User: What surface does this 94-residue minibinder cover on its target, a bacterial DUF695 domain-containing protein?

Target: MAINQENWNFTYYKSSKLKAFISLSGENRGDEVQILYTLTVTDEDDNEKFQAGFESLPQAVTKINSQYGHWEFVDLEQGKSSDDGGCGSCAAH

Starting binder: SLELEPEMEVRPDRVDVLVRIRKGSNIRAVRVEFRVKFEIGGRKIPIAREERYAPLADGETLVRANVLLDERKKRLLRRAERVFAFVNIIEVEN

Backbone model:
């Protein structure tokens, strides 16, 4: 499974104590808000270790898959039904 | 799937961030993370992080964070070149 344009807002990649995901972001430019899709990497304390903003979703998806696609894929919509012993903190919630 | 549309209103004493969520699936609720940053001198300064739990209606659901600014943050806002809001789904309930 991989992050794509249909699941990006409820999926992420996880490795050790880091997770990589795409956030929806807005930038105030006068009377308008510009939409960006921001690739973000956080640690287990939600400290941001990396951010890069993209103007289009396909660009963000391409980047996160190329850089983090080898990490463990996590889908929040699937919930915590998996109690696998291979992930000490793989549950999304 | 979920469709998200963010909105932001910047006021002298607060930043109002909201997201419109339209669901196309059986998701009952989400937890939304909001972050606000000010850009000053090309550097993004973290201002706030908030979480909101939102049951999802069959149509559109509005989720809102009102970030009140203390005096230091008000001074930062007056210097800010840009204001950013970030919205992320951090939990899903089916």
């Amino acid at each position: 499974m991989a992050i794509n344009q249909e699941n990006w807002n409820f999926t992420y990649y996880k490795s050790s104590k880091l997770k990589a995901f795409i956030s929806l972001s807005g930038e105030n430019r006068g009377d308008e808000v510009q939409i960006l899709y921001t690739l973000t990497v956080t640690d287990e304390d939600d400290n941001e270790k990396f951010q890069a903003g993209f103007e289009s979703l396909p660009q963000a998806v391409t980047k996160i898959n190329s850089q983090y696609g080898h990490w463990e894929f996590v889908d929040l919509e699937q919930g915590k039904s998996s109690d696998d012993g291979g992930c000490g903190s793989c549950a999304a919630h | 799937s979920l469709e998200l549309e963010p909105e932001m209103e910047v006021r002298p004493d607060r930043v109002d961030v909201l997201v419109r969520i339209r669901k196309g699936s059986n998701i009952r609720a989400v937890r939304v993370e909001f972050r606000v940053k000010f850009e000053i001198g090309g550097r993004k300064i973290p201002i706030a992080r908030e979480e909101r739990y939102a049951p999802l209606a069959d149509g559109e659901t509005l989720v809102r964070a009102n970030v009140l600014l203390d005096e230091r943050k008000k001074r930062l806002l007056r210097r800010a070149e840009r204001v950013f809001a970030f919205v992320n789904i951090i939990e899903v309930e089916n």

Advisor: It covers the edge and face of a beta sheet, plus nearby loops. Binder strand 6 pairs with the target's backbone at Leu24, Gly26 and Asn28, and strand 1 lies against the same stretch. Other binder residues face the target's acidic Asp46, Glu48 and Glu77. All structures and outcomes here are computed, not measured, with binding changes reflecting how a structure predictor rates each variant's interface.

User: What does Val87Ile do in the first step?

Advisor: It gives a predicted gain and becomes the baseline. Either residue at this strand 6 position makes backbone hydrogen bonds with the target's Leu24. Isoleucine's extra carbon may improve nonpolar packing, but the essentially unchanged contacts leave the gain unexplained.

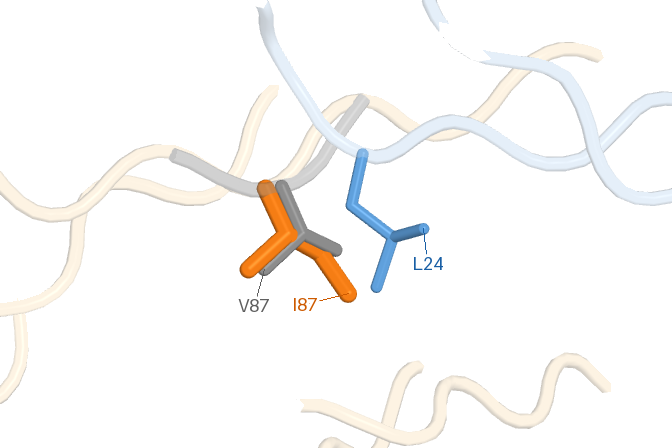
Val87Ile beside target Leu24, with the old side chain gray, the new one orange and target residues blue. Dashes in these pictures mark polar contacts in a single prediction; the text counts only contacts that most of the models share.

User: And Lys37Gln?

Advisor: The predicted gain is large, and the change is kept. On strand 3, lysine forms a salt bridge with the target's Glu48 and a hydrogen bond to Gln51, whereas glutamine hydrogen-bonds to Glu48. The binder's Arg35 already pairs with that glutamate, so a neutral amide may fit better than another positive charge.

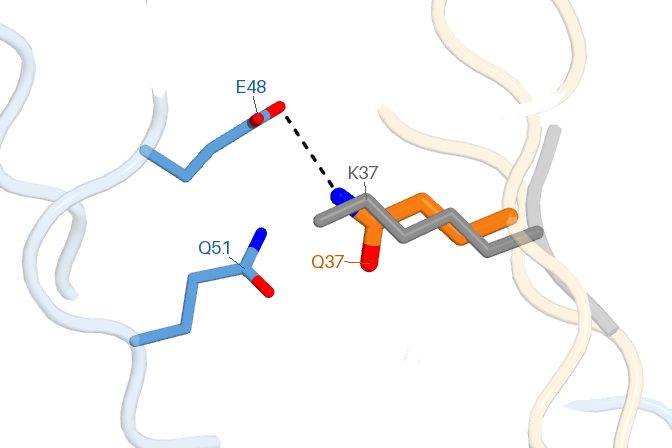
Lys37Gln with target Glu48 and Gln51.

User: What about Ser1Leu + Pro6Leu + Ala85Gln + Phe86Arg?

Advisor: Together they are expected to hurt, so the baseline stays. Leu1 rests on the target's Glu6, Leu6 adds contact with Ser25, and Gln85 keeps the backbone pairing with Gly26. Arg86 reaches the target's Glu48 for a salt bridge but gives up phenylalanine's packing on Ser23, Ser25, Thr38 and Gln51. Losing that ring is a plausible cause, though this step cannot single it out.

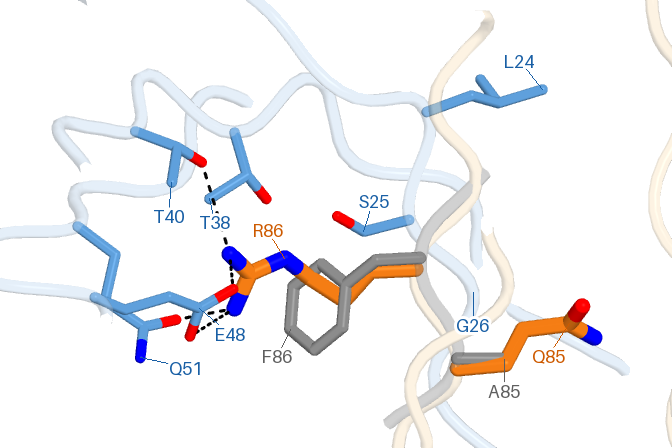
Phe86Arg and Ala85Gln near target Ser25, Gly26, Thr38, Glu48 and Gln51.

User: How does Pro6Leu fare alone?

Advisor: It is expected to help and joins the baseline, which points to the other changes for the previous loss. On strand 1, leucine keeps proline's contacts with the target's Leu24 and Ile35 and adds Ser25. Its longer nonpolar side chain probably covers this greasy patch better.

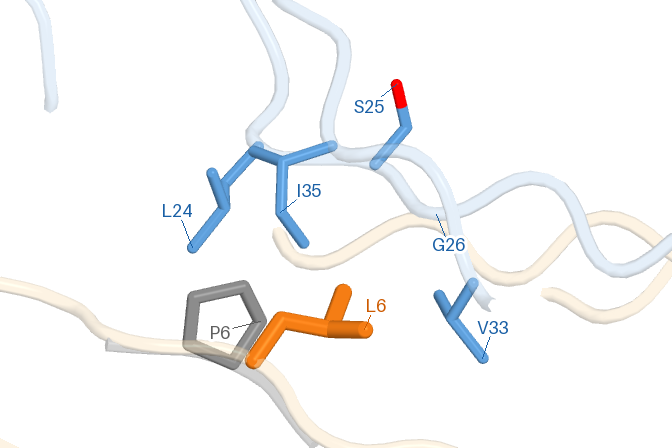
Pro6Leu against target Leu24, Ser25 and Ile35.

User: Then Leu6Ser?

Advisor: That brings a large predicted loss, so leucine stays. Serine still touches the target's Leu24 but loses Ser25 and Ile35. The order of leucine, proline, then serine suggests that this position rewards nonpolar bulk.

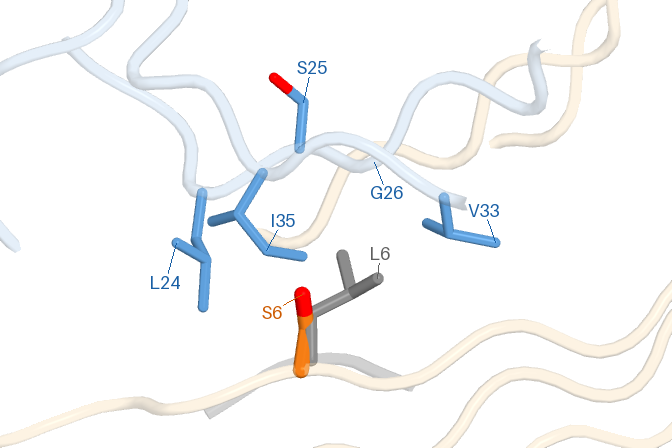
Leu6Ser by target Leu24, Ser25 and Ile35.

User: What happens with Ile27Arg?

Advisor: Predicted binding is about the same, and the change is not kept. Both residues lie against the target's Glu77 from a binder loop, and arginine adds a salt bridge. Competition from water may leave such a pair worth little.

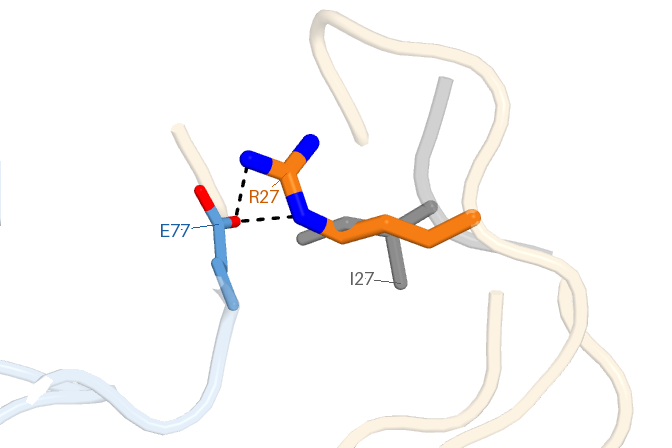
Ile27Arg next to target Glu77.

User: And Ile27Arg + Glu33Gln + Lys44Arg + Lys73Asp?

Advisor: This set is a predicted gain and becomes the baseline. Arg27 again pairs with the target's Glu77, and Gln33 removes a negative charge near Asp46 on strand 3. Position 44 still only grazes the target's Gln51, while position 73, in the helix, has no lasting contact. The binder's Gln37 also gains a hydrogen bond to Gln51, and its Arg49 bonds to the backbone of Asp45 and Asp46. Relief of charge repulsion is a reasonable guess, but Glu33Gln is not tested alone.

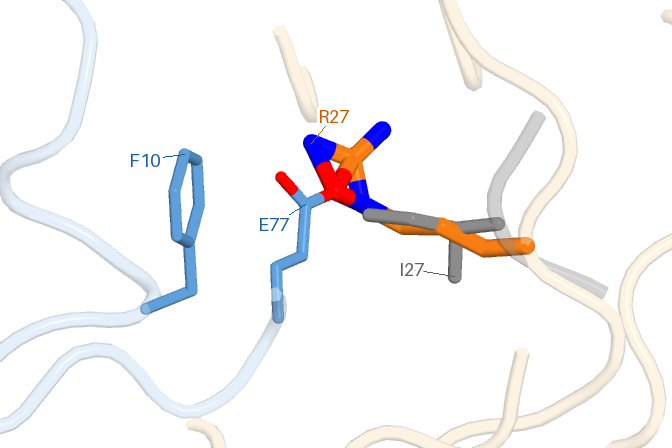
Ile27Arg with target Phe10 and Glu77.

User: What does Ile90Leu do?

Advisor: It is neutral in the prediction, so isoleucine remains. This strand 6 residue only brushes the target's Leu76, and leucine brushes Lys19 as well. Such faint contact probably cannot distinguish the isomers.

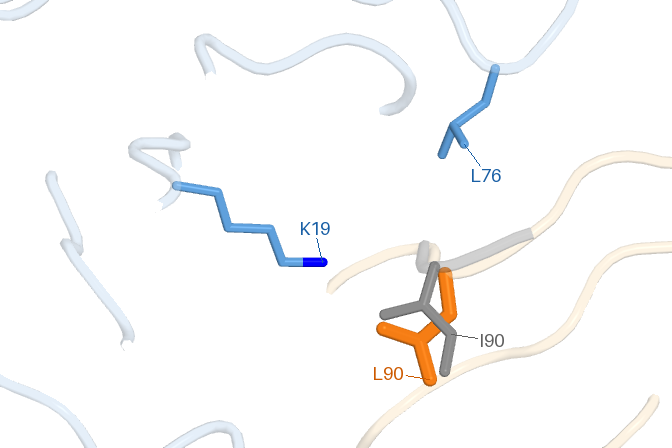
Ile90Leu near target Lys19 and Leu76.

User: How about Arg82Lys?

Advisor: No real shift is predicted, and the baseline holds. On strand 6, lysine preserves the packing and salt bridge with the target's Glu27 and also touches Arg29. Either long, positive side chain seems adequate.

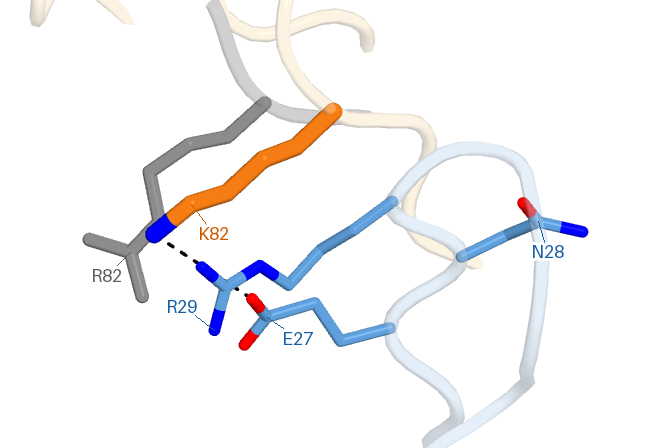
Arg82Lys beside target Glu27, Asn28 and Arg29.

User: What comes of Arg82Ile + Phe84Ser + Ile87Asp + Ile89Thr?

Advisor: A large predicted loss, and the set is dropped. The model cannot place this binder reliably, so its new contacts are unknown. The changes, all on strand 6, remove the charge and ring that meet the target's Glu27, put an acid where isoleucine meets Leu24, and make position 89 more polar. Any of them could contribute, possibly by unsettling the paired strand.

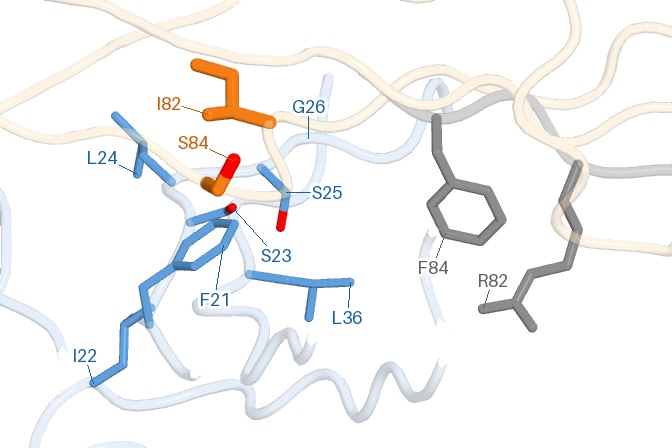
Arg82Ile and Phe84Ser, with the variant laid onto the earlier design's pose, near target Leu24, Ser25, Gly26 and Leu36.

User: And Phe84Tyr?

Advisor: It is expected neither to help nor to hurt, and phenylalanine stays. Both rings lie against the target's Glu27, and the added hydroxyl finds no target partner.

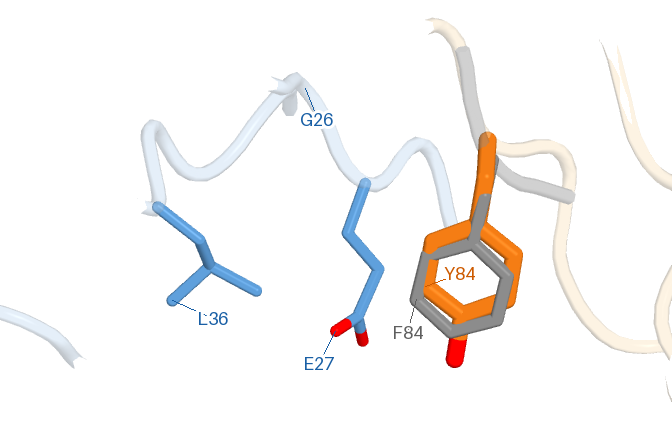
Phe84Tyr with target Gly26, Glu27 and Leu36.

User: What about Ile89Thr by itself?

Advisor: That is expected to hurt and is not adopted. Isoleucine lightly touches the target's Asn9 and Leu76, while threonine just reaches Phe21. Elsewhere, the binder's Arg27 loses its salt bridge to Glu77 and its Gln37 loses the hydrogen bond to Glu48. The weak local contacts explain little, but the larger nonpolar residue may help seat strand 6.

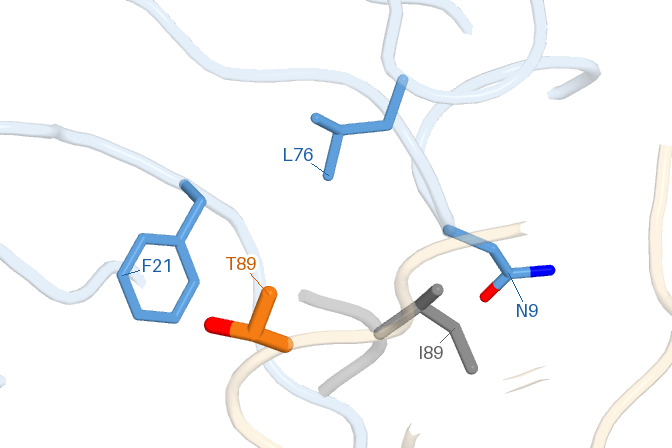
Ile89Thr among target Asn9, Phe21 and Leu76.

User: What does Ile87Val do on this baseline?

Advisor: The prediction hardly moves, and isoleucine is retained. Valine keeps the backbone pairing with the target's Leu24 but loses the side-chain packing there. Isoleucine's earlier advantage thus seems to depend on the surrounding sequence.

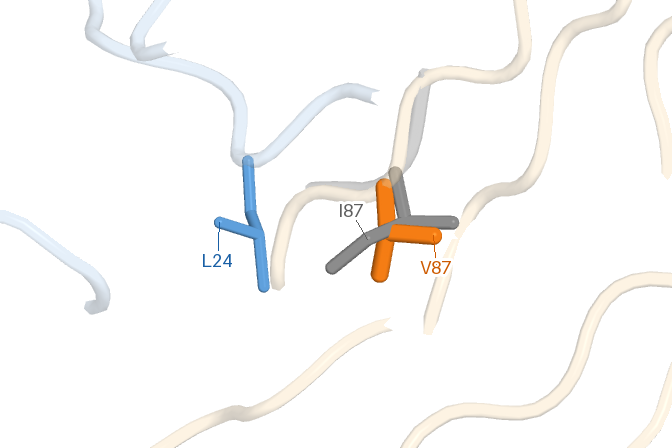
Ile87Val beside target Leu24.

User: And Arg27Phe?

Advisor: Predicted binding stays level, so the baseline is unchanged. The ring gives up the salt bridge but lies against the target's Phe10 and Glu77, an apparently even trade.

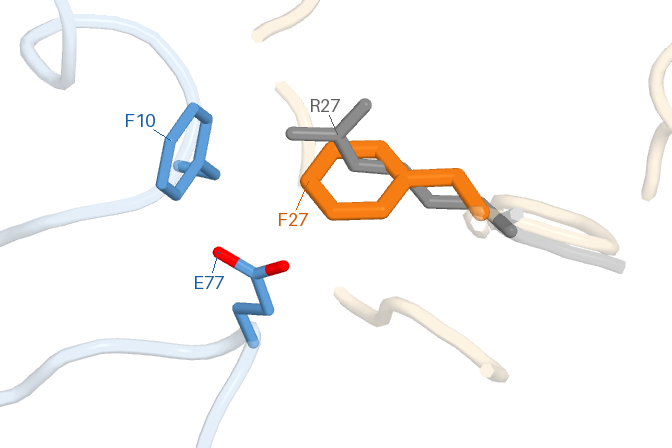
Arg27Phe near target Phe10 and Glu77.

User: How does Arg27Ala compare?

Advisor: It also comes out neutral in the prediction and is not kept. Alanine loses arginine's hold on the target's Glu77 and makes no lasting contact. Since isoleucine, arginine, phenylalanine and alanine fare alike, this loop position probably contributes little.

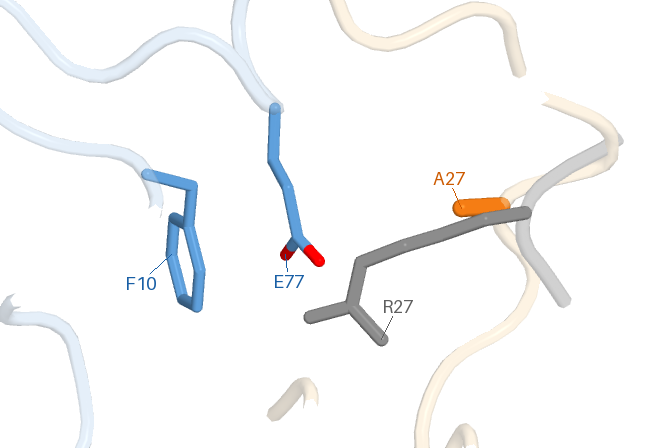
Arg27Ala by target Phe10 and Glu77.

User: What about Arg44Gly?

Advisor: Neither gain nor loss is predicted, and arginine stays. From strand 4 it only skims the target's Gln51, and glycine makes no stable contact. Some strand 1 packing also slips, yet the side chain appears dispensable.

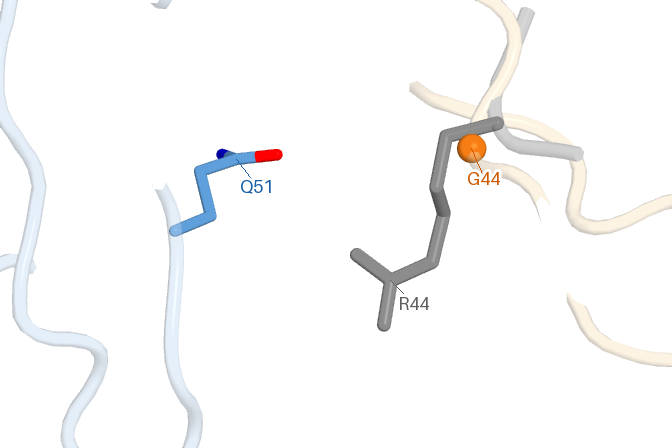
Arg44Gly near target Gln51.

User: And Arg27Ile + Arg28Lys + Phe84Tyr + Ile87Val?

Advisor: The set leaves predicted binding about where it is, and is not carried forward. Ile27 touches the target's Glu77 without a salt bridge, Tyr84 rests on Glu27, and Val87 keeps the backbone pairing with Leu24. Binder position 28 has no lasting target contact either way. This fits the tolerance seen separately at binder positions 27, 84 and 87.

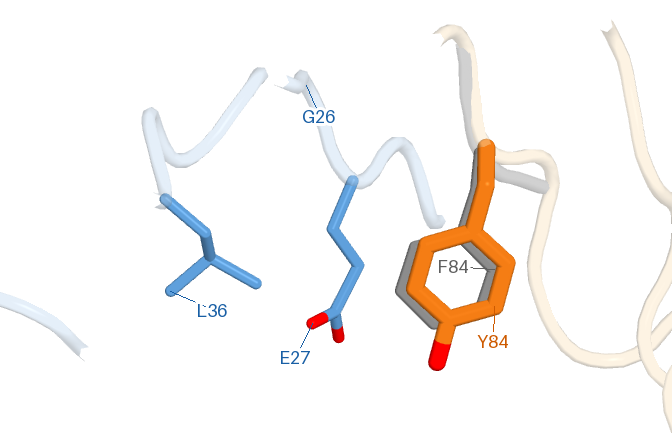
Phe84Tyr alongside target Gly26, Glu27 and Leu36.

User: What does Leu4Arg do?

Advisor: The result is a predicted loss, so leucine remains. On strand 1, leucine lies against the target's Asn9. Arginine does too, adding a hydrogen bond to it and contact with Trp8 and Leu24. The extra contacts do not explain the loss, though a charge beside those nonpolar residues may be costly.

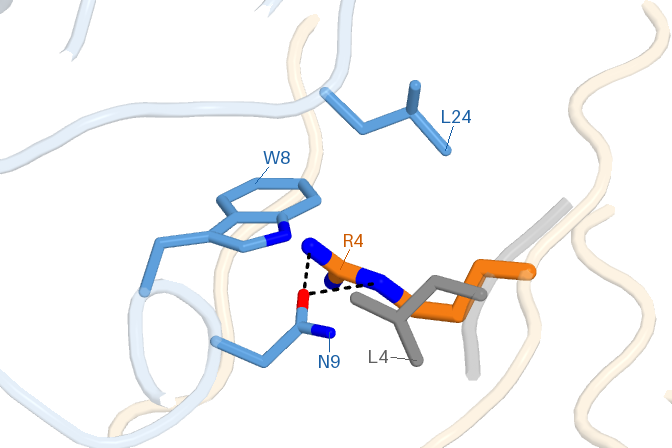
Leu4Arg with target Trp8, Asn9 and Leu24.

User: And Glu3Lys + Arg27Ile + Phe84Tyr + Ile87Val?

Advisor: No appreciable effect is predicted, and the baseline stands. Position 3 on strand 1 only grazes the target's Asn9 with either charge. Ile27, Tyr84 and Val87 again meet the target's Glu77, Glu27 and Leu24, respectively, so the charge reversal seems tolerated in this combination.

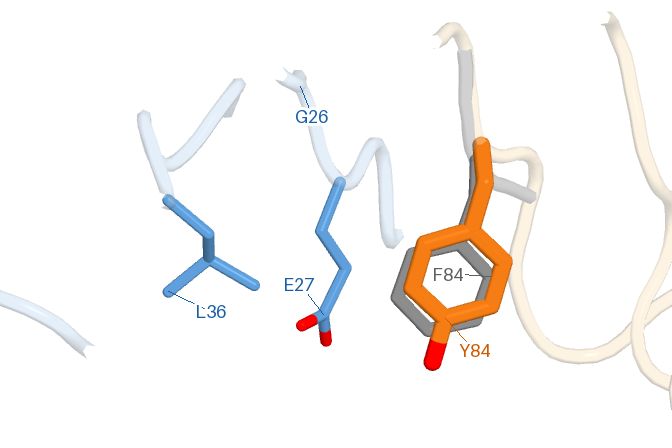
Phe84Tyr near target Gly26, Glu27 and Leu36.

User: Which design is best overall?

Advisor: The baseline carrying Pro6Leu + Ile27Arg + Glu33Gln + Lys37Gln + Lys44Arg + Lys73Asp + Val87Ile. It shows a large predicted gain over the start, with a confidently modelled interface.

Final binder: SLELELEMEVRPDRVDVLVRIRKGSNRRAVRVQFRVQFEIGGRRIPIAREERYAPLADGETLVRANVLLDERDKRLLRRAERVFAFINIIEVEN

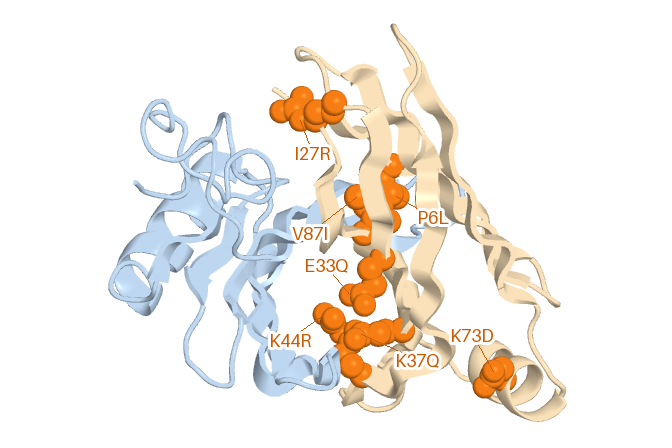
The whole final complex, with the target pale blue, the binder pale orange and side chains that differ from the start as orange spheres.

User: What does this target want from a binder?

Advisor: The predictions favor an interface built on backbone pairing of binder positions 83, 85 and 87 with the target's Asn28, Gly26 and Leu24. Along that strand, they support isoleucine or valine at 87, isoleucine at 89, an aromatic ring at 84, and arginine or lysine at 82 opposite the target's Glu27. The binder's Phe86 looks worth keeping over Ser25 and Thr38, though it is changed only in a group.

The clearest preferences are a bulky nonpolar residue at binder position 6, covering the target's Leu24 and Ile35, and glutamine over lysine at 37, facing Glu48 and Gln51. The binder's Arg35 and Arg49 meet the acidic patch, where a neutral residue at 33 may also help. Binder positions 27, 44 and 90 tolerate the alternatives tried.

The predictions argue against serine at binder position 6, arginine at 4, threonine at 89, and replacing several nonpolar strand 6 residues with polar ones at once. An added salt bridge or hydrogen bond does not by itself bring a predicted gain.